# A nanobody against the FAD assembly factor SdhE, mutation by mutation

A helical proline flanked by two aspartates marked the nanobody's site on the FAD assembly factor SdhE from Rhodospirillales, presenting a nonpolar ring amid negative charge. All structures and binding outcomes described here were computed, and none was measured.

Target sequence: MADATYLRKKLLFQCQHRGTRELDLVLGPFAQANLETMDRDELLALAAFLNEPDPDIYDWLTGHTTLPDRLRSPAIDRLVALGRARLGGQG

Starting nanobody (VHH, 117 residues): QWQLVESGGGLVQAGGSLRLSCTASGFISSIYREGWYRQTAGNEREWVAFIIREGGAFYADSVKGRFTISRDNAKNTVYLQMNSLKPEDTAVYYCAARLPGSSYDSWGQGTPVTVSS

Predicted structure:
């Protein structure tokens, strides 16, 4: 079972290196502000979210589609809210 | 009822090029997002490239710089130009499209691509 320190480093890297400006501008700052205080369940929820295809993540963060229930958690809801605040609109 | 029809697959040597087409036919008002997945034997489908109407184009890391997605709205057709093909690109390529407000893709039947070394 992976150590939480390792998982936080992996998730930070994944959030900062999507290669799409819009995704990097939301995921990076979210990870920097939140990863150190997220518990193991929240870290696993973020890992599952980040494993989804980038176009799906983009649609959820912009509000084009609703986040599926299987991905919902308080931390991911906050991430989606940040995305809507930062990327909101049909860009 | 509308449908997606892929074409352009085939056999090509490594380093070569192919252009896949995906045409939407039937009654449909608009497509919000359209693109390509691929699937190798024994694996889950992986996304390749997508074009989102107002969000631009997205590419998986494994194809960036080699593949280009584009759309011809007059023909309701999306193209995947695949250059510098590698044996690892061998897969069945599936077109997928999403209507505005939908959480689900509609899929084509798939077009096989084989890249020989």
């Amino acid at each position: 079972m992976a150590d939480a320190t390792y998982l936080r480093k992996k998730l930070l890297f994944q959030c900062q290196h999507r290669g799409t400006r819009e995704l990097d501008l939301v995921l990076g700052p979210f990870a920097q502000a939140n990863l150190e205080t997220m518990d193991r369940d929240e870290l696993l929820a973020l890992a599952a979210f980040l494993n989804e295809p980038d176009p799906d993540i983009y649609d959820w963060l912009t509000g084009h589609t609703t986040l599926p229930d299987r991905l919902r958690s308080p931390a991911i809801d906050r991430l989606v809210a940040l995305g809507r605040a930062r990327l909101g609109g049909q860009g | 009822q509308w449908q997606l029809v892929e074409s352009g697959g085939g056999l090509v040597q490594a380093g070569g090029s192919l252009r896949l087409s995906c045409t939407a036919s039937g009654f449909i008002s608009s497509i919000y997002r359209e693109g390509w997945y691929r699937q190798t034997a024994g694996n889950e489908r992986e996304w390749v490239a997508f074009i989102i109407r107002e969000g631009g184009a997205f590419y998986a890391d494994s194809v960036k710089g080699r593949f280009t997605i584009s759309r011809d709205n007059a023909k309701n057709t999306v193209y995947l130009q695949m250059n510098s093909l590698k044996p690892e690109d061998t897969a069945v390529y599936y077109c997928a499209a999403r209507l505005p407000g939908s959480s689900y893709d509609s899929w084509g039947q798939g077009t096989p691509v084989t890249v020989s070394s």

Residues were numbered sequentially along each chain, without an antibody numbering scheme. At the start, the binder's Arg33, Trp47, Phe50, Ile52 and Phe58 surrounded that proline, target Pro55. Each mutant was made from and compared with the parent, meaning the best design up to that point.

## 1. Y32H

Binder Tyr32, in CDR1, lay against target Asp59 and His64 and hydrogen-bonded to both. With histidine in its place, computed binding went up sharply, and the mutant became the parent. His32 still touched both residues but bonded only to Asp59. The smaller ring may have fitted better, although the contacts alone did not explain the gain.

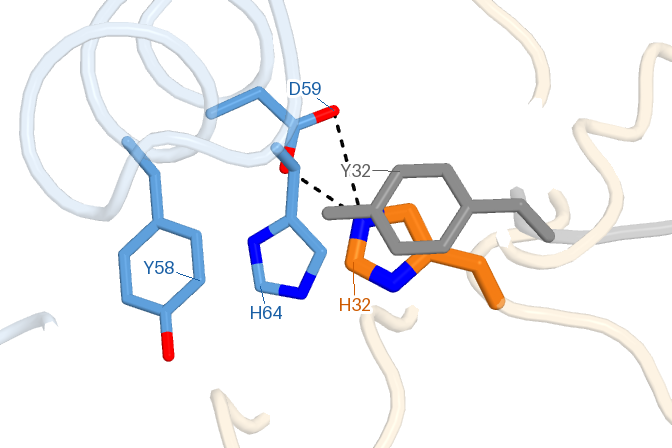
Y32H beside target Tyr58, Asp59 and His64, with the old side chain in gray, the new one in orange and target residues in blue. These views use one predicted model apiece and draw its polar contacts as dashes; the text counts only contacts that most of the models share.

## 2. E54N

In the parent, Glu54 of CDR2 only grazed target Tyr58. Asparagine was predicted to be harmless, and the parent was retained. Asn54 brushed target Gln90, and the backbone of binder Ser102 gained a hydrogen bond to target His64. The charge at position 54 seemed to matter little in this parent.

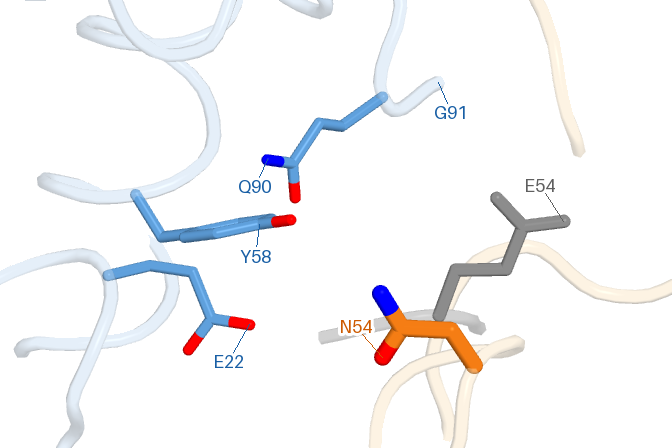
E54N with target Glu22, Tyr58, Gln90 and Gly91.

## 3. R98K/S103G

In CDR3, Arg98 formed a salt bridge with target Asp59, while Ser103 lightly touched target Thr65. Predicted affinity was lower for the double mutant, which was set aside. Lys98 kept the bridge and Gly103 the faint contact. Altered bridge geometry or a more flexible loop could have been responsible, but the two mutations were not separated.

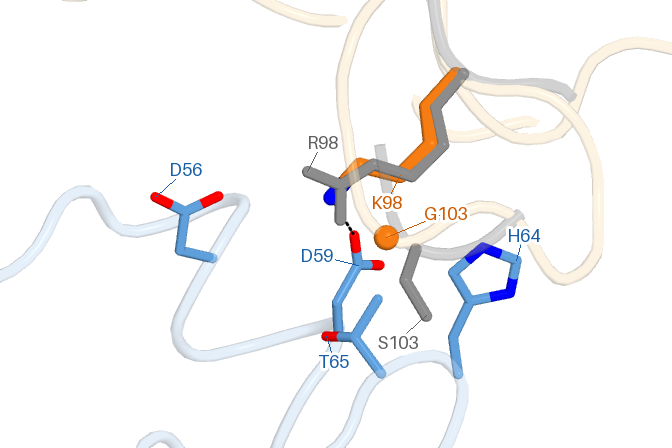
R98K/S103G with target Asp56, Asp59, His64 and Thr65.

## 4. I52T

Ile52 of CDR2 rested on target Pro55 and Tyr58. The threonine mutant was far less likely to bind, by the model. Thr52 reached only Tyr58, and contacts shifted around binder residues 32, 33 and 98. A smaller, more polar side chain probably left the proline poorly covered.

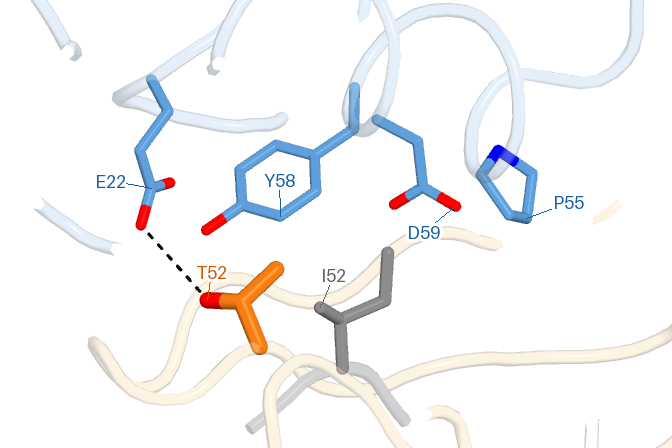
I52T with target Glu22, Pro55, Tyr58 and Asp59.

## 5. I52Y

The same isoleucine, against target Pro55 and Tyr58, was changed to tyrosine. Computed binding stayed about level, so isoleucine remained. Tyr52 kept both contacts, reached target Asp59, and hydrogen-bonded to Asp59 and the Pro55 backbone. The cost of withdrawing its hydroxyl from water may have offset these additions.

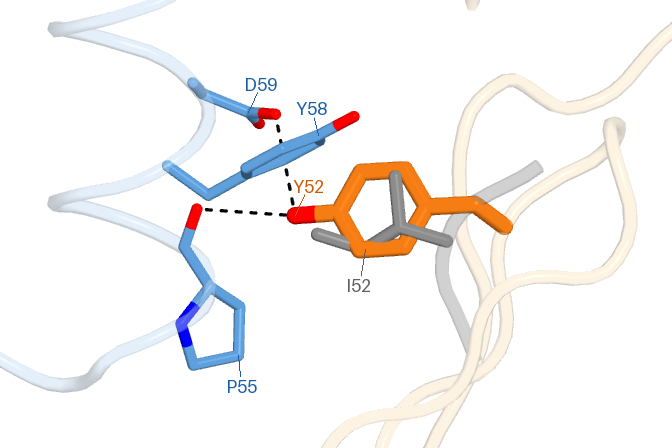
I52Y with target Pro55, Tyr58 and Asp59.

## 6. F50Y

Phe50 of CDR2, which lay against target Pro55, was replaced by tyrosine. The mutation was predicted to be severely damaging, and the binder could no longer be placed reliably on the target. The added hydroxyl may have found neither room nor a bonding partner.

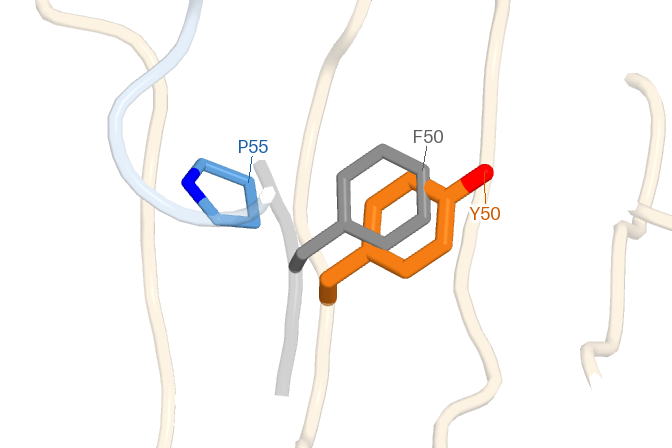
F50Y with target Pro55.

## 7. S102T

Threonine replaced Ser102, a CDR3 residue in marginal contact with target Thr65. The change was predicted to be tolerated but was not carried forward. Thr102 only skimmed target His64 and Thr65, consistent with a peripheral position where an extra methyl group counted for little.

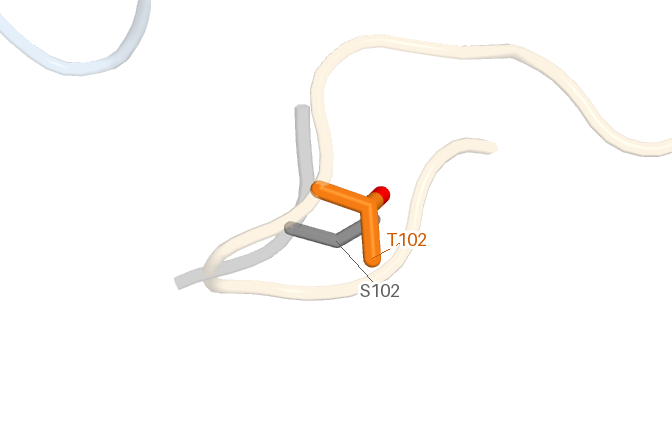
S102T, with no target residue near enough to be drawn.

## 8. F58Y

The binder's Phe58, in CDR2, nestled among target Thr20, Leu23, Asp54, Pro55 and Tyr58. With tyrosine there, computed binding went down. The new ring touched only target Thr20 and Glu22, hydrogen-bonding to the latter, and binder Arg33 lost its bond to the target Pro55 backbone. Accommodating the hydroxyl apparently displaced the ring, a loss that new contacts from binder Phe50 and Gly101 did not repay.

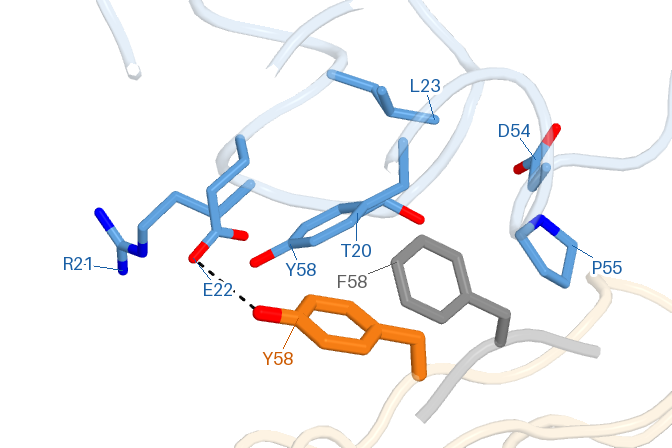
F58Y with target Thr20, Glu22, Leu23, Asp54, Pro55 and Tyr58.

## 9. F58N/R98Y

This mutant changed both binder Phe58, seated in the target patch around Leu23 and Pro55, and binder Arg98, paired with target Asp59. Its predicted affinity was much lower, and no dependable complex emerged. Losing the ring's packing, the salt bridge or both could have accounted for the drop.

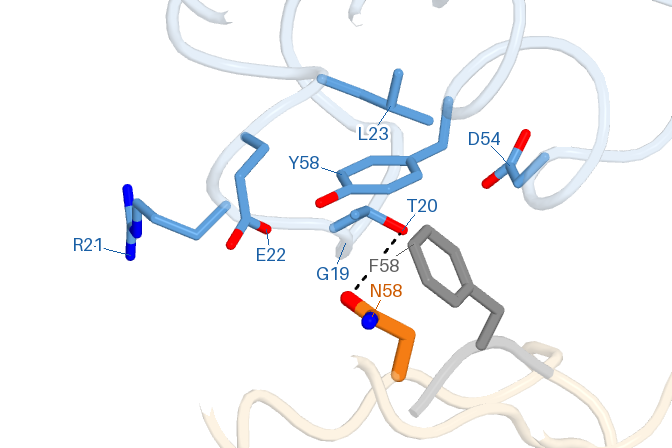
F58N with nearby target residues, including Thr20, Leu23, Asp54 and Tyr58.

## 10. I52F/R53E

Binder Ile52 contacted target Pro55 and Tyr58, whereas its neighbor Arg53 had no consistent target partner. By the model, the double mutant was more likely to bind, and it became the parent. Phe52 extended the packing to target Asp59, while Glu53 stayed unengaged. A broad ring with no hydroxyl to bury may have helped, but its effect was not isolated from the charge reversal.

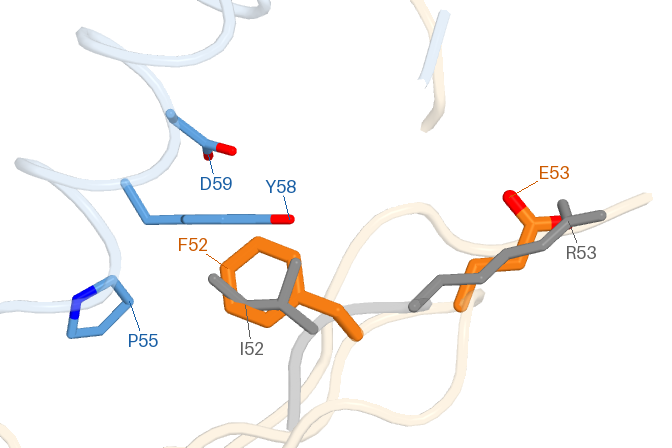
I52F/R53E with target Pro55, Tyr58 and Asp59.

## 11. R98I

Binder Arg98, still bridged to target Asp59, was mutated alone to isoleucine. This was predicted to be harmful. Ile98 made only glancing contact with target Asp59 and His64, suggesting that this acidic surface favored a long, positively charged partner.

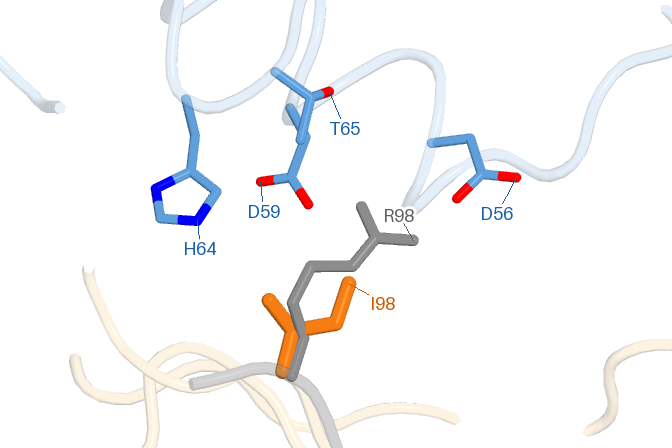
R98I with target Asp56, Asp59, His64 and Thr65.

## 12. H32Y

Binder His32, hydrogen-bonded to target Asp59 and resting against it and His64, was returned to tyrosine. Computed binding fell steeply. Tyr32 regained its hydrogen bond to His64, so in two backgrounds the residue with more bonds fared worse, perhaps because its larger ring fitted less comfortably.

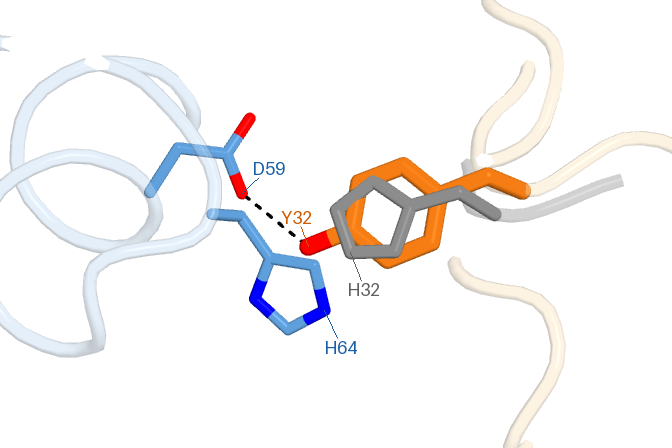
H32Y with target Asp59 and His64.

## 13. E53Y

Tyrosine was substituted for binder Glu53, which made no lasting target contact. Predicted affinity was essentially unchanged, and glutamate was kept. Tyr53 found no steady partner either. The negative charge was therefore unlikely to explain the gain in mutant 10, although removal of arginine could still have contributed.

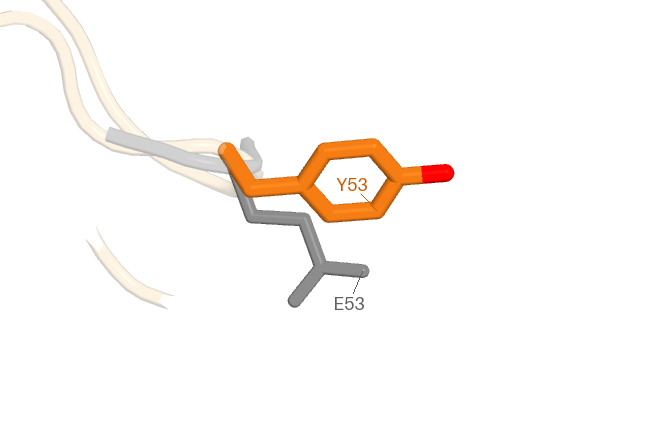
E53Y, with no target residue within drawing distance.

## 14. H32L

Leucine replaced binder His32, the ring adjoining target Asp59 and His64. The model rated this mutant much less likely to bind. Leu32 touched His64 but lost both the packing and the hydrogen bond with Asp59. Together with the tyrosine results, this suggested a need for both compactness and polarity.

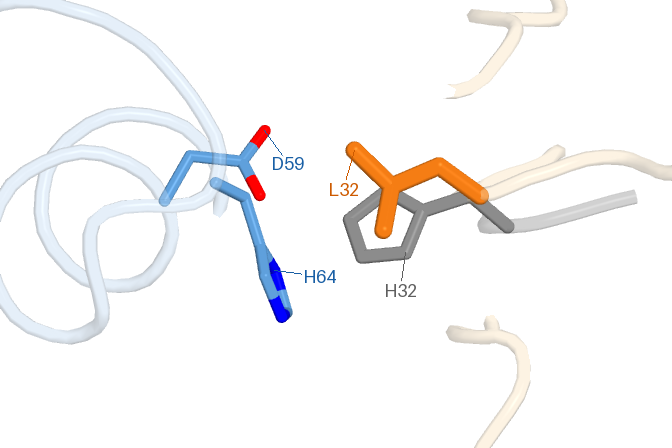
H32L with target Asp59 and His64.

## 15. R33P

Arg33 of CDR1 formed salt bridges with target Asp56 and Asp59, lay along target Pro55 and hydrogen-bonded to its backbone. Proline was predicted to be highly damaging, and the binding arrangement became uncertain. Proline could supply neither the charge nor the hydrogen bond, and it may also have distorted the loop.

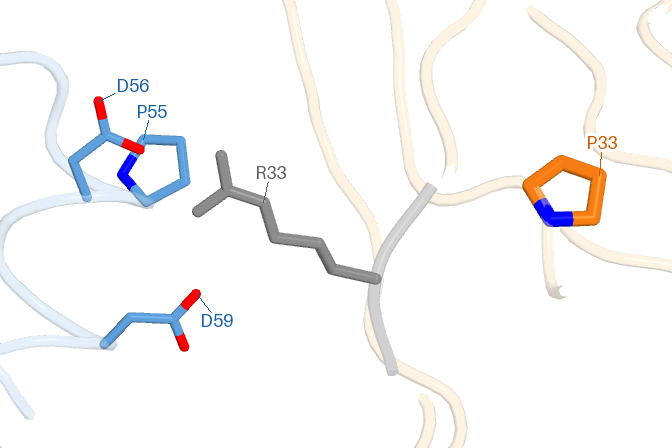
R33P superimposed on the parent's pose, with target Pro55, Asp56 and Asp59.

## 16. G56L

Gly56 of CDR2, which had no stable contact with the target, was changed to leucine. The mutation was predicted to be advantageous and entered the parent. Leu56 settled against target Glu22 and Tyr58, probably covering surface that glycine could not reach.

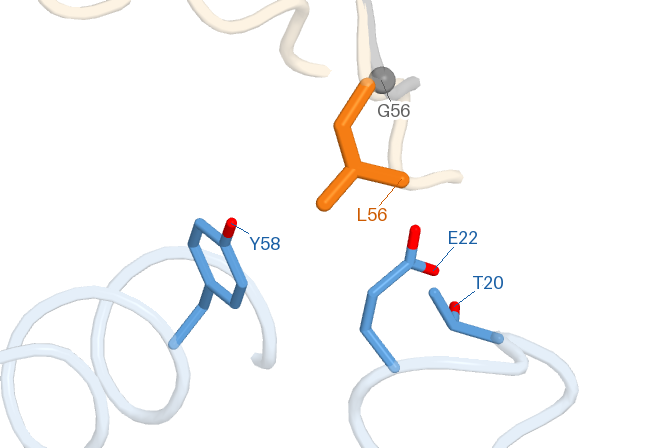
G56L with target Thr20, Glu22 and Tyr58.

## 17. F58R/R98K

Binder Phe58 occupied its patch around target Leu23 and Pro55, and binder Arg98 now bridged both target Asp56 and Asp59. With arginine and lysine in their respective places, computed binding dropped greatly, leaving no trustworthy pose. A charge was plausibly ill suited to the partly nonpolar patch, but R98K may have shared the blame.

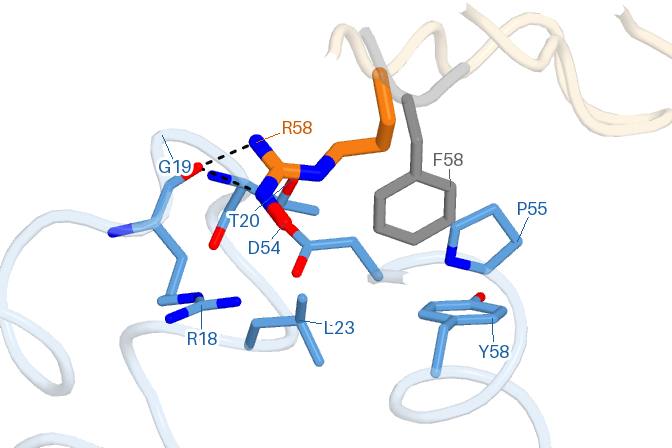
F58R with nearby target residues, including Arg18, Thr20, Leu23, Asp54, Pro55 and Tyr58.

## 18. F58L

Binder Phe58, in contact with target Thr20, Leu23, Asp54, Pro55 and Tyr58, was exchanged for leucine. Predicted affinity held about steady, and the parent stood. Leu58 retained Thr20, Asp54 and Pro55, while binder Phe52 lost touch with target Asp59. Nonpolar bulk thus appeared to matter more here than aromaticity.

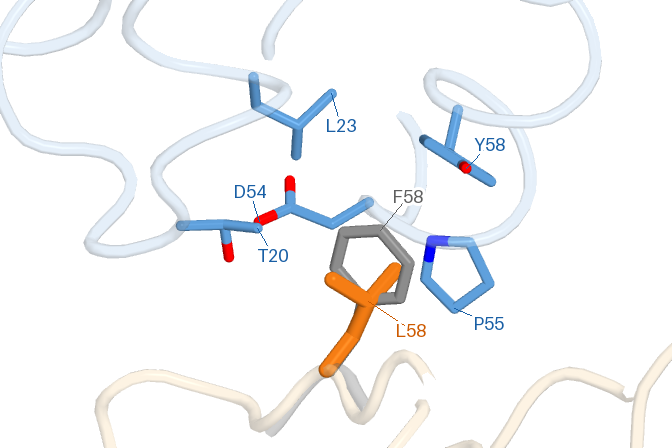
F58L with target Thr20, Leu23, Asp54, Pro55 and Tyr58.

## The final design and the preferences of the site

The best design was mutant 16, which carried Y32H/I52F/R53E/G56L and had far higher predicted affinity than the starting nanobody.

Final sequence: QWQLVESGGGLVQAGGSLRLSCTASGFISSIHREGWYRQTAGNEREWVAFIFEEGLAFYADSVKGRFTISRDNAKNTVYLQMNSLKPEDTAVYYCAARLPGSSYDSWGQGTPVTVSS

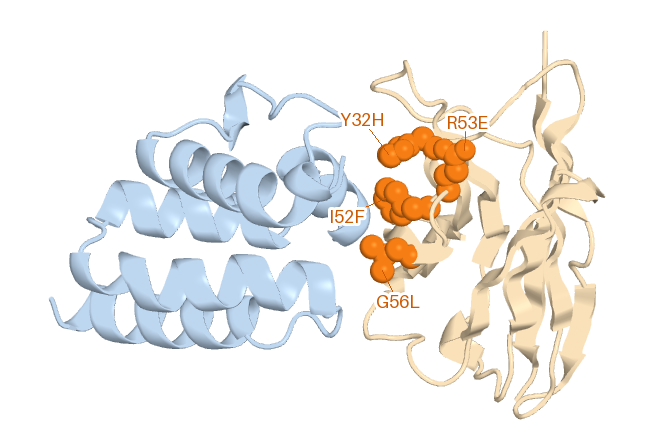
The whole final complex, with the target in pale blue, the binder in pale orange and side chains that differ from the start as orange spheres.

The confidently modelled interface centered on target Pro55, enclosed by binder Trp47, Phe50, Phe52 and Phe58. The predictions favored substantial nonpolar side chains here: phenylalanine at 50, phenylalanine or leucine at 58, and at least isoleucine's bulk at 52, where phenylalanine was tested only alongside R53E. Binder Leu56 extended this surface to target Glu22 and Tyr58. Binder Glu54 hydrogen-bonded to target Tyr58, and framework Lys64 to the backbone of target Arg18, though neither bond was tested and Trp47 was never varied.

Opposite target Asp56 and Asp59, the predictions favored arginines at binder positions 33 and 98, with a compact, polar histidine at 32. Binder positions 53, 54 and 102 each tolerated the single mutation tried there. The model argued against tyrosine at 32, 50 or 58, leucine at 32, threonine at 52, proline at 33 and loss of the charge at 98. Asparagine and arginine at 58 also looked unfavorable, but only in double mutants. Overall, it favored nonpolar cover over the proline and positive charge beside the aspartates, whereas extra hydrogen bonds alone were no guide to better predicted binding.